# Nanobody substitutions at a DNA methyltransferase interface

The target is methylated-DNA--protein-cysteine methyltransferase from an unclassified Veillonella, possibly one domain of it: MSIIYTTYESPLGTLTLYATASALVGLTFPTQSVNFQEPVVIDKTISSPILQQTIQWLDQYFVGQVPTMMIPLAPQGTTFQQKVWSQLQHIPYGTSLTYGELSQRVFNSPIPKGAQAIGSAVGANPISLIIPCHRVLGKGKALTGYTGGLSIKRALLSIENISFVDK

The starting binder is a nanobody (VHH): QVQLVETGGGLVQPGGSLRLSCTASGFNFKFYKMNWVRQAPGKGLEWLSGIYGILDATYYADSVKGRFTISRDNAKNTLYLQMNSLQPDDTAVYFCARFRYGYDSDRFEYWGQGTQVTVSS

Predicted structure:
């Protein structure tokens, strides 16, 4: 079983896209890394329908459109991480949540809890951009940590016209 | 219509400095990674430097690192190359080039006419 990859040249640097035969499993900015236990092989001809759909998604996103492709996602992680990433996927383009609001959704609770666990899971997102962890902000819409780096997060928020408070 | 126009070339003595400019029109300049490329007499194209518009990042070929500085002014739609410690081997036509995004990138899809830089005593 192999994970195949290709690259995509974007306004935010060279992106790397990782897929199995059936799903996207990774999307990284130049400042991120992801480790897979499976062998990783370059897809020189882009034979993967998953990678083709992801390329089309990125083409739409970077011209300022809300992408229309439904890409199967299979991020590798713990049950808790996958619950967090599932909730991230419900944050619409051009909108944001705070970490507290995300916590309330993840735990189905009127009170935020597990702040460190939520933050850690958000930061461990292996499919950047498409699982939109950049749409999560600190209290008061504060621009806070991003595994890809704050300059990339700032740029993504600007592309989507999401307001934030910069330190 | 995309246009890129280089200026600032000329004759300079070894060890001297020169600043190139590239004025862009016909596209959203801020959005695009921009590059400097040169072609010395009888030689192929040599990529020198690139700068992103949105992402705050610059890159340099080893041959010019430390001597050349790329910059841009997005409000003026202008790309710059500050060239210091120039040597005769830097003699070339210098081009401004717009990077092509996407999977099947040819790296550069639009070019300026070029500006001649000659380093000679």
């Amino acid at each position: 079983m192999s994970i195949i990859y290709t690259t995509y040249e974007s306004p935010l640097g060279t992106l790397t896209l990782y897929a199995t035969a059936s799903a996207l499993v990774g999307l990284t900015f130049p400042t991120q890394s992801v480790n897979f236990q499976e062998p990783v092989v370059i897809d020189k001809t882009i034979s993967s329908p998953i990678l083709q759909q992801t390329i089309q998604w990125l083409d739409q996103y970077f011209v300022g459109q809300v992408p229309t492709m439904m890409i199967p996602l299979a991020p590798q992680g713990t049950t808790f991480q996958q619950k967090v990433w599932s909730q991230l996927q419900h944050i619409p383009y051009g909108t944001s949540l705070t970490y507290g609001e995300l916590s309330q959704r993840v735990f189905n609770s009127p009170i935020p809890k597990g702040a460190q666990a939520i933050g850690s899971a958000v930061g461990a997102n292996p499919i950047s951009l498409i699982i939109p962890c950049h749409r999560v902000l600190g209290k008061g819409k504060a621009l806070t940590g991003y595994t890809g780096g704050l300059s990339i997060k700032r740029a993504l928020l600007s592309i989507e016209n999401i307001s934030f408070v910069d330190k | 219509q995309v246009q890129l126009v280089e200026t600032g070339g000329g004759l300079v003595q070894p060890g001297g400095s020169l600043r190139l400019s590239c004025t862009a029109s016909g596209f959203n300049f801020k959005f695009y990674k921009m590059n400097w490329v040169r072609q010395a007499p009888g030689k192929g194209l040599e990529w020198l430097s690139g700068i992103y518009g949105i992402l705050d990042a610059t890159y340099y070929a080893d041959s010019v690192k430390g001597r050349f500085t790329i910059s841009r002014d997005n409000a003026k739609n202008t790309l710059y190359l500050q060239m210091n410690s120039l040597q005769p081997d830097d003699t070339a036509v210098y081009f401004c080039a717009r990077f092509r995004y996407g999977y099947d990138s040819d790296r550069f899809e639009y070019w300026g006419q070029g500006t001649q830089v000659t380093v000679s005593s």

The site includes the target's strand from Thr6 to Glu9, its loop from Ser10 to Gly13, and another loop from Lys44 to Ile46. Target helices contribute Ile55, Phe62, Ser151, Ile152, Ala155 and Ile159. Numbering is sequential along each chain and follows no antibody scheme.

All structures and outcomes here are computed rather than measured, with each substitution's effect inferred from a predicted interface. Each candidate is compared with the parent sequence, meaning the best design so far.

## The CDR loops around target Pro11

Q: What does Phe31Lys + Gly102Arg do?

A: The pair is predicted to destabilize the complex greatly. In the parent sequence, binder Phe31 rests against target Pro11 and Phe62, while binder Gly102 forms a backbone-to-backbone hydrogen bond with target Glu9. The candidate has no reliable placement, and neither substitution can be blamed alone.

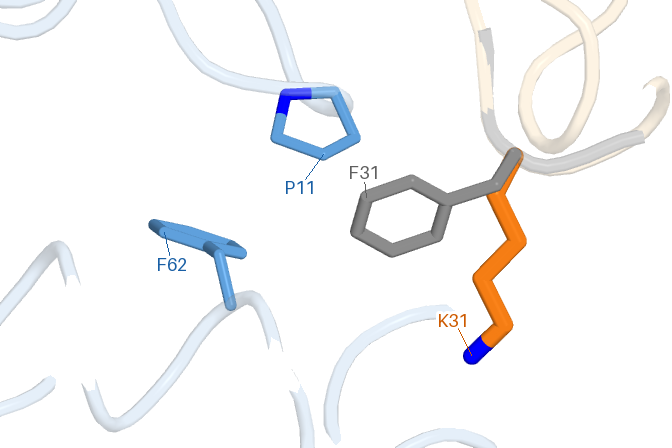
Phe31Lys is laid onto the parent's pose near target Pro11 and Phe62, with the old side chain gray, the new one orange and target residues blue. The close-ups each come from a single predicted structure, whose polar contacts are dashed; a bond that most other predictions lack is treated as absent in the text.

Q: How does Phe31Trp + Ile54Met fare?

A: Predicted binding is stronger, and this candidate becomes the parent sequence. The larger ring of binder Trp31 keeps target Pro11 and Phe62, reaches target Ile159 and hydrogen-bonds to the target's Phe62 backbone. Binder Ile54 lies against target Leu12 and Ala155, whereas Met54 only brushes that patch. The added contacts may explain the gain, but neither substitution is isolated.

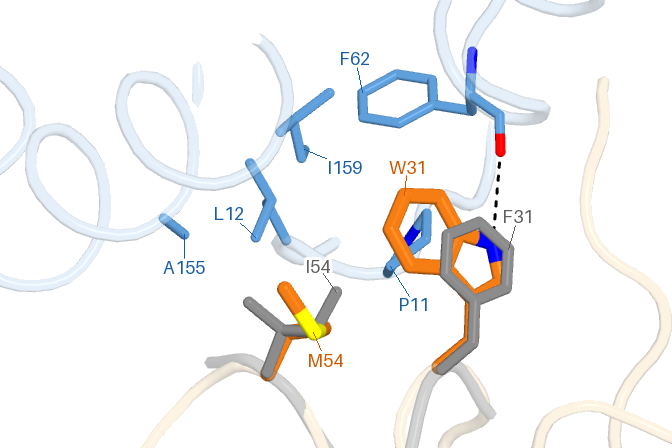
Phe31Trp + Ile54Met is shown with target Pro11, Leu12, Phe62, Ala155 and Ile159.

Q: What follows from Trp31Gly + Tyr52Arg?

A: The modelled interaction gets much weaker, and the binder's position becomes uncertain. Both replaced rings contact target Pro11, with binder Tyr52 also covering target Gly13. Removing them together plausibly strips this loop of its nonpolar cover.

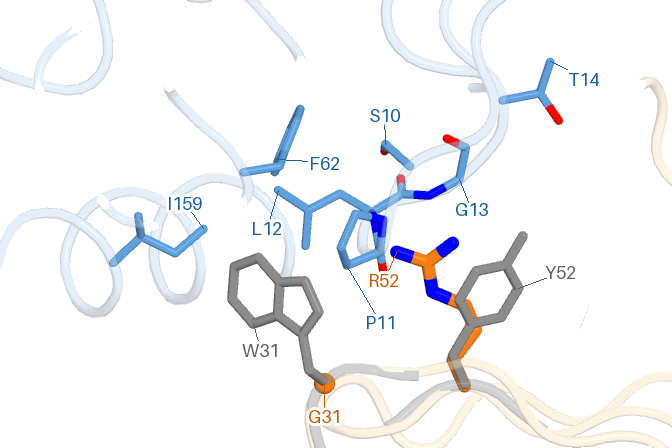
Trp31Gly + Tyr52Arg is overlaid on the parent's pose beside target Pro11, Gly13 and Phe62.

Q: What happens with Met54Asp?

A: This candidate is predicted to bind far more weakly, with no dependable pose. Binder Met54 only lightly touches target Pro11, Leu12, Ala155 and Ile159, but all are nonpolar, so a carboxylate there probably sheds water without finding a partner.

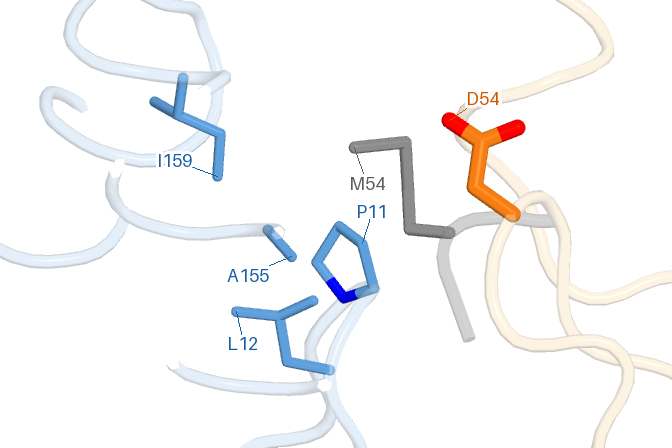
Met54Asp is placed on the parent's pose among target Pro11, Leu12, Ala155 and Ile159.

Q: And Met54Gly?

A: Predicted binding is again far weaker, and the arrangement is uncertain. Since glycine is neutral, charge cannot be the whole story at binder position 54. A nonpolar side chain may be needed to cover the patch or steady CDR2.

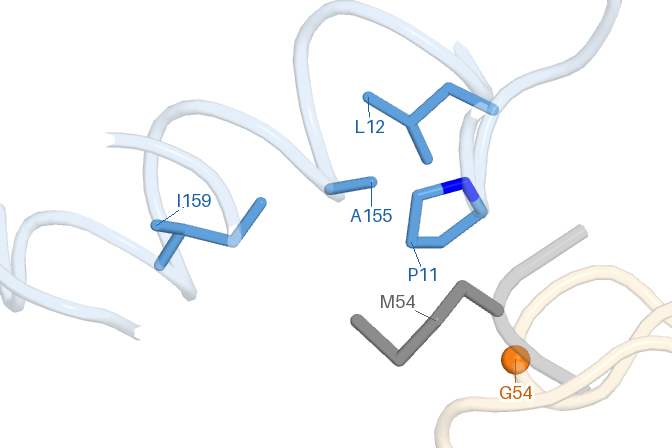
Met54Gly is overlaid on the parent's pose near target Pro11, Leu12, Ala155 and Ile159.

## CDR2 and CDR3 along target Glu9 to Gly13

Q: What is the effect of Ser105Asn?

A: Predicted binding is about the same, and the parent sequence stays. Binder Ser105 touches target Glu9, while Asn105 finds no steady partner, and binder Leu55 loses target Ile152. Those losses appear to cost little.

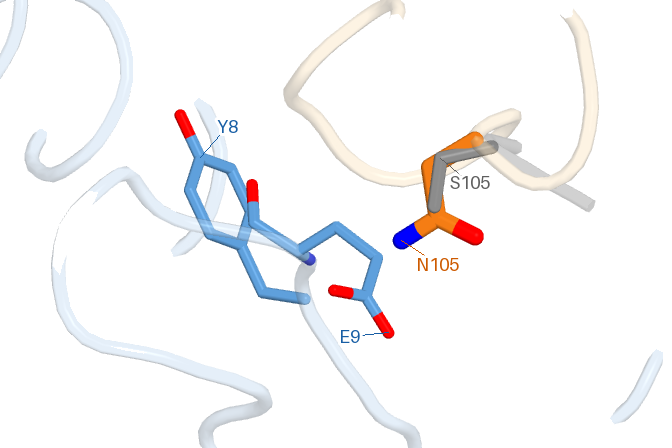
Ser105Asn is shown beside target Tyr8 and Glu9.

Q: How does Leu55Ile compare?

A: It is predicted to stabilize the complex greatly and is carried forward. Both side chains meet target Leu12, Ser151 and Ile152, and binder Trp31 actually loses its hydrogen bond, so the contacts do not explain the gain. Branching nearer the backbone may suit the shape of CDR2.

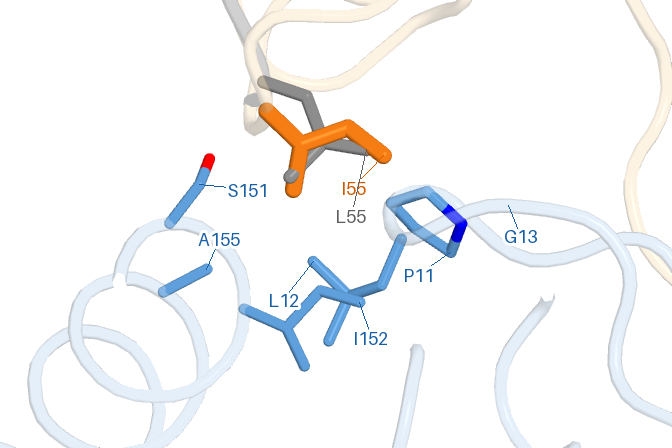
Binder Leu55Ile appears with target Leu12, Ser151 and Ile152.

Q: What does Tyr52Asn do?

A: The modelled interaction gets weaker. Binder Tyr52 lies across target Pro11 and Gly13, which the shorter Asn52 only grazes. A broad ring probably suits the shallow surface that proline and glycine present.

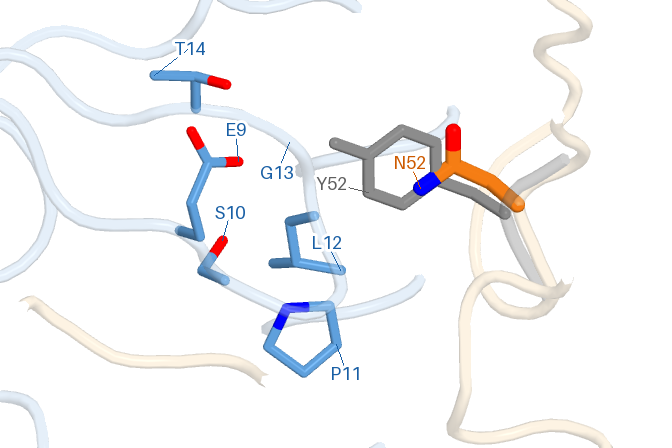
Tyr52Asn is shown along target Glu9 to Thr14.

Q: What comes of Phe99Thr?

A: The candidate is predicted to bind more tightly and becomes the parent sequence. Either residue contacts target Glu9, but with Thr99 present, binder Tyr52 gains a hydrogen bond to that glutamate. The smaller, polar side chain may leave room for this pairing.

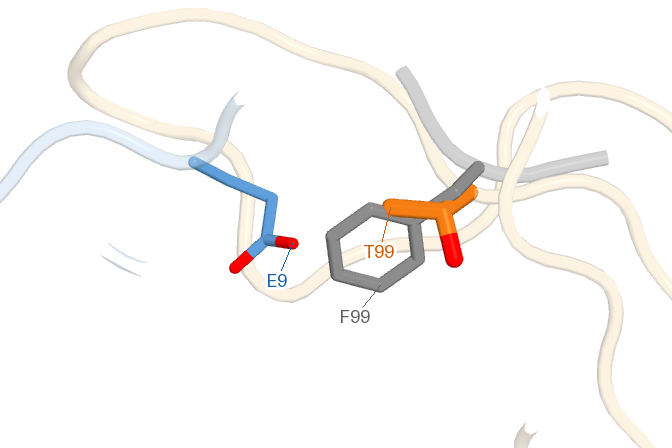
Phe99Thr is shown next to target Glu9.

Q: How does Ile55Val + Ser105Arg fare?

A: The modelled interaction is essentially unchanged, and neither substitution is kept. Binder Val55, branched like isoleucine, retains target Leu12, Ser151 and Ile152. Binder Arg105 gives up serine's faint contact with target Glu9. Valine seems acceptable, though it is not tested alone.

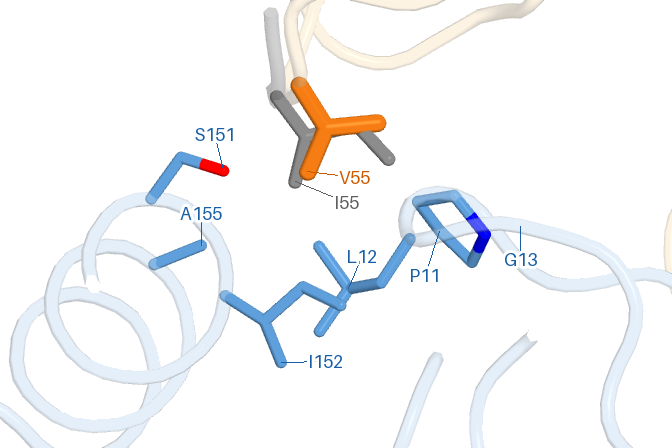
Binder Ile55Val appears with target Leu12, Ser151 and Ile152.

## CDR1

Q: What does Trp31Gly do on its own?

A: Predicted binding is far weaker. Binder Trp31 spans target Pro11, Phe62 and Ile159, whereas Gly31 scarcely reaches the proline, and binder Met54 loses its contact there too. The large ring appears to anchor this hydrophobic cluster.

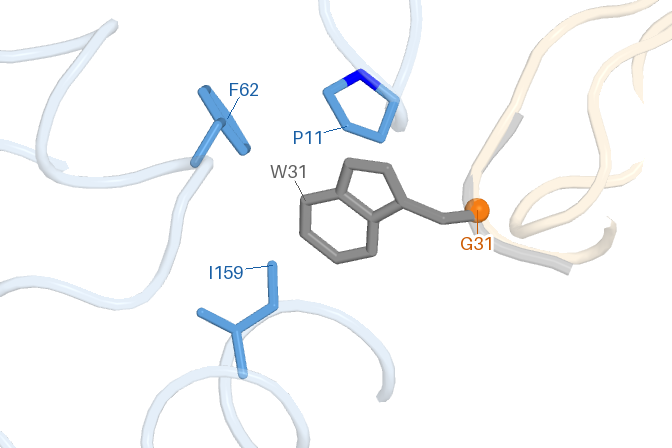
Trp31Gly is shown with target Pro11, Phe62 and Ile159.

Q: What about Lys33Gly?

A: It is predicted to destabilize the complex. Binder Lys33 makes only glancing contact with target Glu9, and Gly33 has no steady contact. Losing a positive charge near the glutamate, or loosening the backbone, could account for the result.

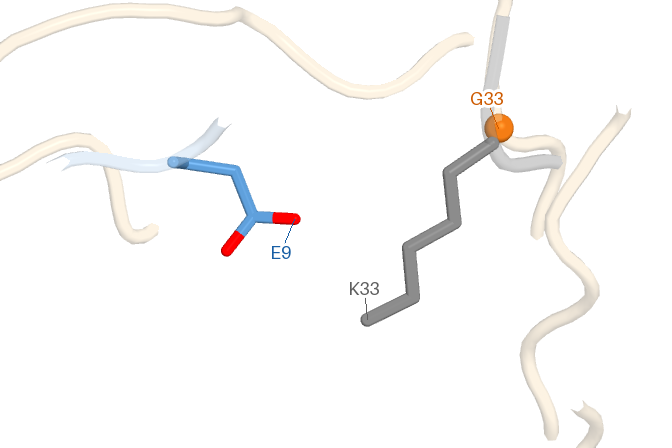
Lys33Gly is shown beside target Glu9.

## CDR3 and CDR2 across the target's strand, loops and helices

Q: What happens with Tyr101Arg + Tyr103Phe?

A: The modelled interaction gets much weaker. Binder Arg101 keeps target Pro11 and hydrogen-bonds to the target's Phe62 backbone, but loses target Glu9 and Ser10. Binder Phe103, lacking a hydroxyl, keeps target Ile46 but loses target Ile55 and the hydrogen bond to the target's Lys44 backbone. New contacts from binder Trp31 to target Val63, and from binder Tyr52 to target Glu9 and Leu12, evidently do not compensate.

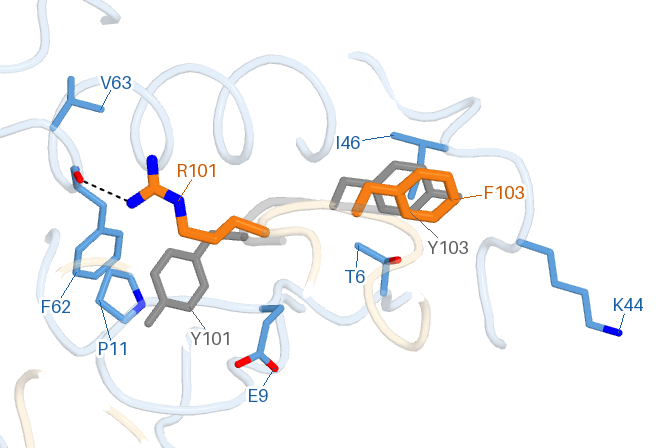
Tyr101Arg + Tyr103Phe appears with target Glu9, Pro11, Lys44, Ile46 and Phe62.

Q: How does Ile55Asp compare?

A: This candidate is predicted to bind far more weakly. Binder Asp55 loses target Leu12 and Ile152 and only skims target Ser151. A charged group probably fits poorly where leucine, isoleucine and valine all make nonpolar contact.

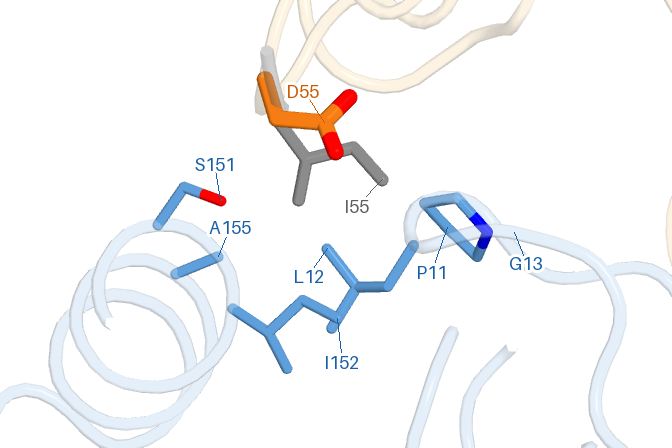
Binder Ile55Asp is shown with target Leu12, Ser151 and Ile152.

Q: What is the effect of Tyr103Ser?

A: Predicted binding hardly changes, and the parent sequence stays. Binder Ser103 still touches target Ile55 but loses target Ile46 and the hydrogen bond to target Lys44. These contacts seem dispensable, which suggests, without proving, that Tyr101Arg drives the earlier pair's loss.

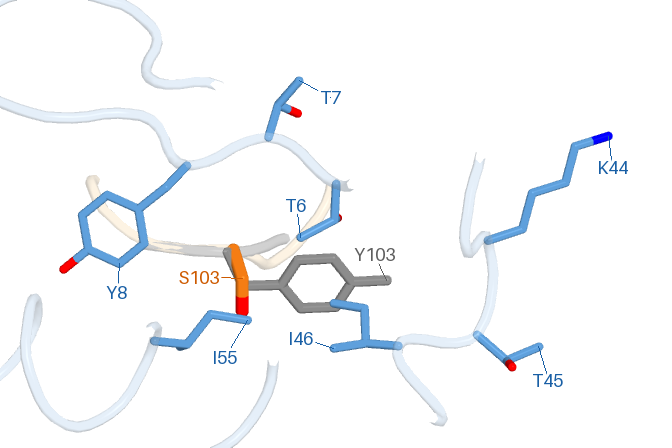
Tyr103Ser is shown near target Lys44, Ile46 and Ile55.

Q: And Tyr101Leu?

A: Predicted binding is weaker. Like tyrosine, binder Leu101 meets target Glu9, Ser10 and Pro11. Contacts even appear elsewhere, including binder Met54 with target Ile159 and a backbone hydrogen bond from binder Asp56 to target Ser151. The contacts leave the loss unexplained, though a flat ring may fit this stretch better.

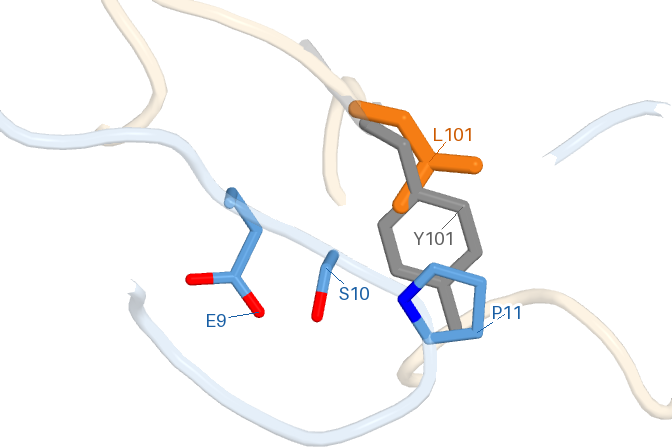
Tyr101Leu appears alongside target Glu9, Ser10 and Pro11.

Q: What follows from Tyr52Leu + Ser105Tyr?

A: Together they are predicted to destabilize the complex. Binder Leu52 keeps target Gly13 but loses target Pro11 and the hydrogen bond to target Glu9. Binder Tyr105 has no steady partner. Position 52 is the likelier cause, given the earlier tolerance at 105.

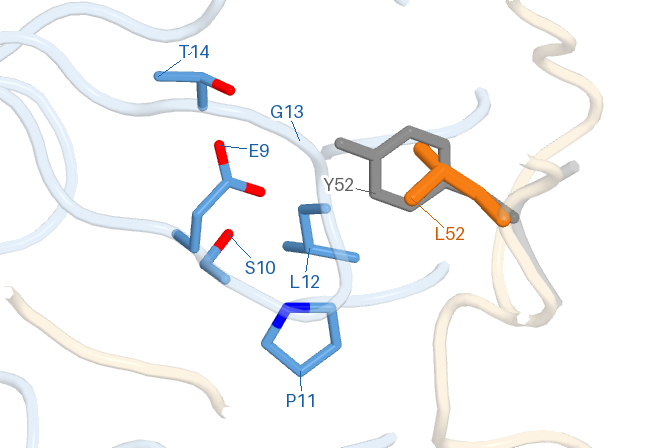
Tyr52Leu is shown along target Glu9 to Thr14.

Q: What does Gly102Leu do?

A: The modelled interaction gets far weaker, with no trustworthy placement. Binder Gly102 pairs its backbone with that of target Glu9, and a side chain may obstruct this close approach. That reading also fits the candidate containing Gly102Arg.

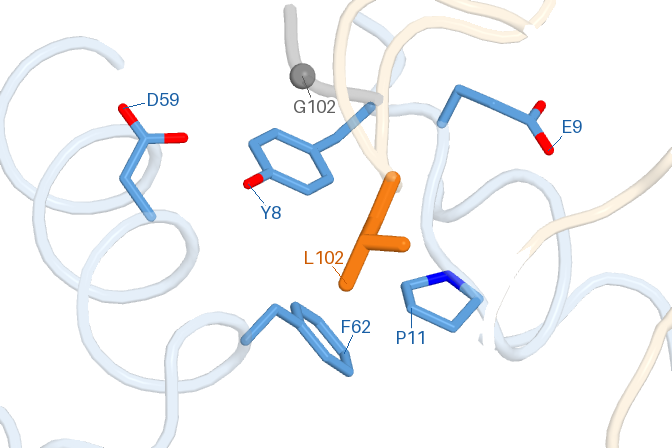
Gly102Leu is laid onto the parent's pose near target Tyr8, Glu9, Asp59 and Phe62.

## The whole interface

The best design carries Phe31Trp + Ile54Met + Leu55Ile + Phe99Thr. Its interface is confidently modelled, and it is predicted to bind far more tightly than the start.

Its sequence is: QVQLVETGGGLVQPGGSLRLSCTASGFNFKWYKMNWVRQAPGKGLEWLSGIYGMIDATYYADSVKGRFTISRDNAKNTLYLQMNSLQPDDTAVYFCARTRYGYDSDRFEYWGQGTQVTVSS

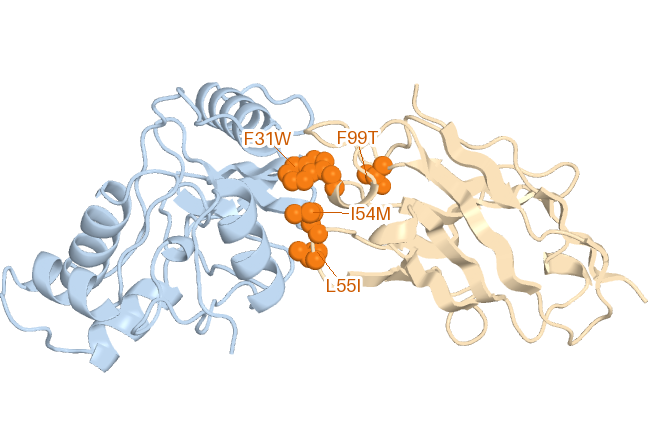
The final complex shows the target in pale blue and the binder in pale orange, with side chains that differ from the start as orange spheres.

The predictions favor a binder that surrounds target Pro11 with aromatic rings: Trp31, which also reaches target Phe62 and Ile159, together with Tyr52 and Tyr101. Near target Leu12 they favor nonpolar CDR2 residues, with methionine at binder position 54 and isoleucine, or possibly valine, at 55. Around target Glu9 they favor binder Gly102 for backbone pairing, Thr99 over phenylalanine, and retention of Lys33.

Binder positions 103 and 105 appear more forgiving. The predictions argue against aspartate at binder positions 54 or 55, glycine at 31, 33 or 54, loss of the rings at 52 or 101, and a bulky side chain at 102.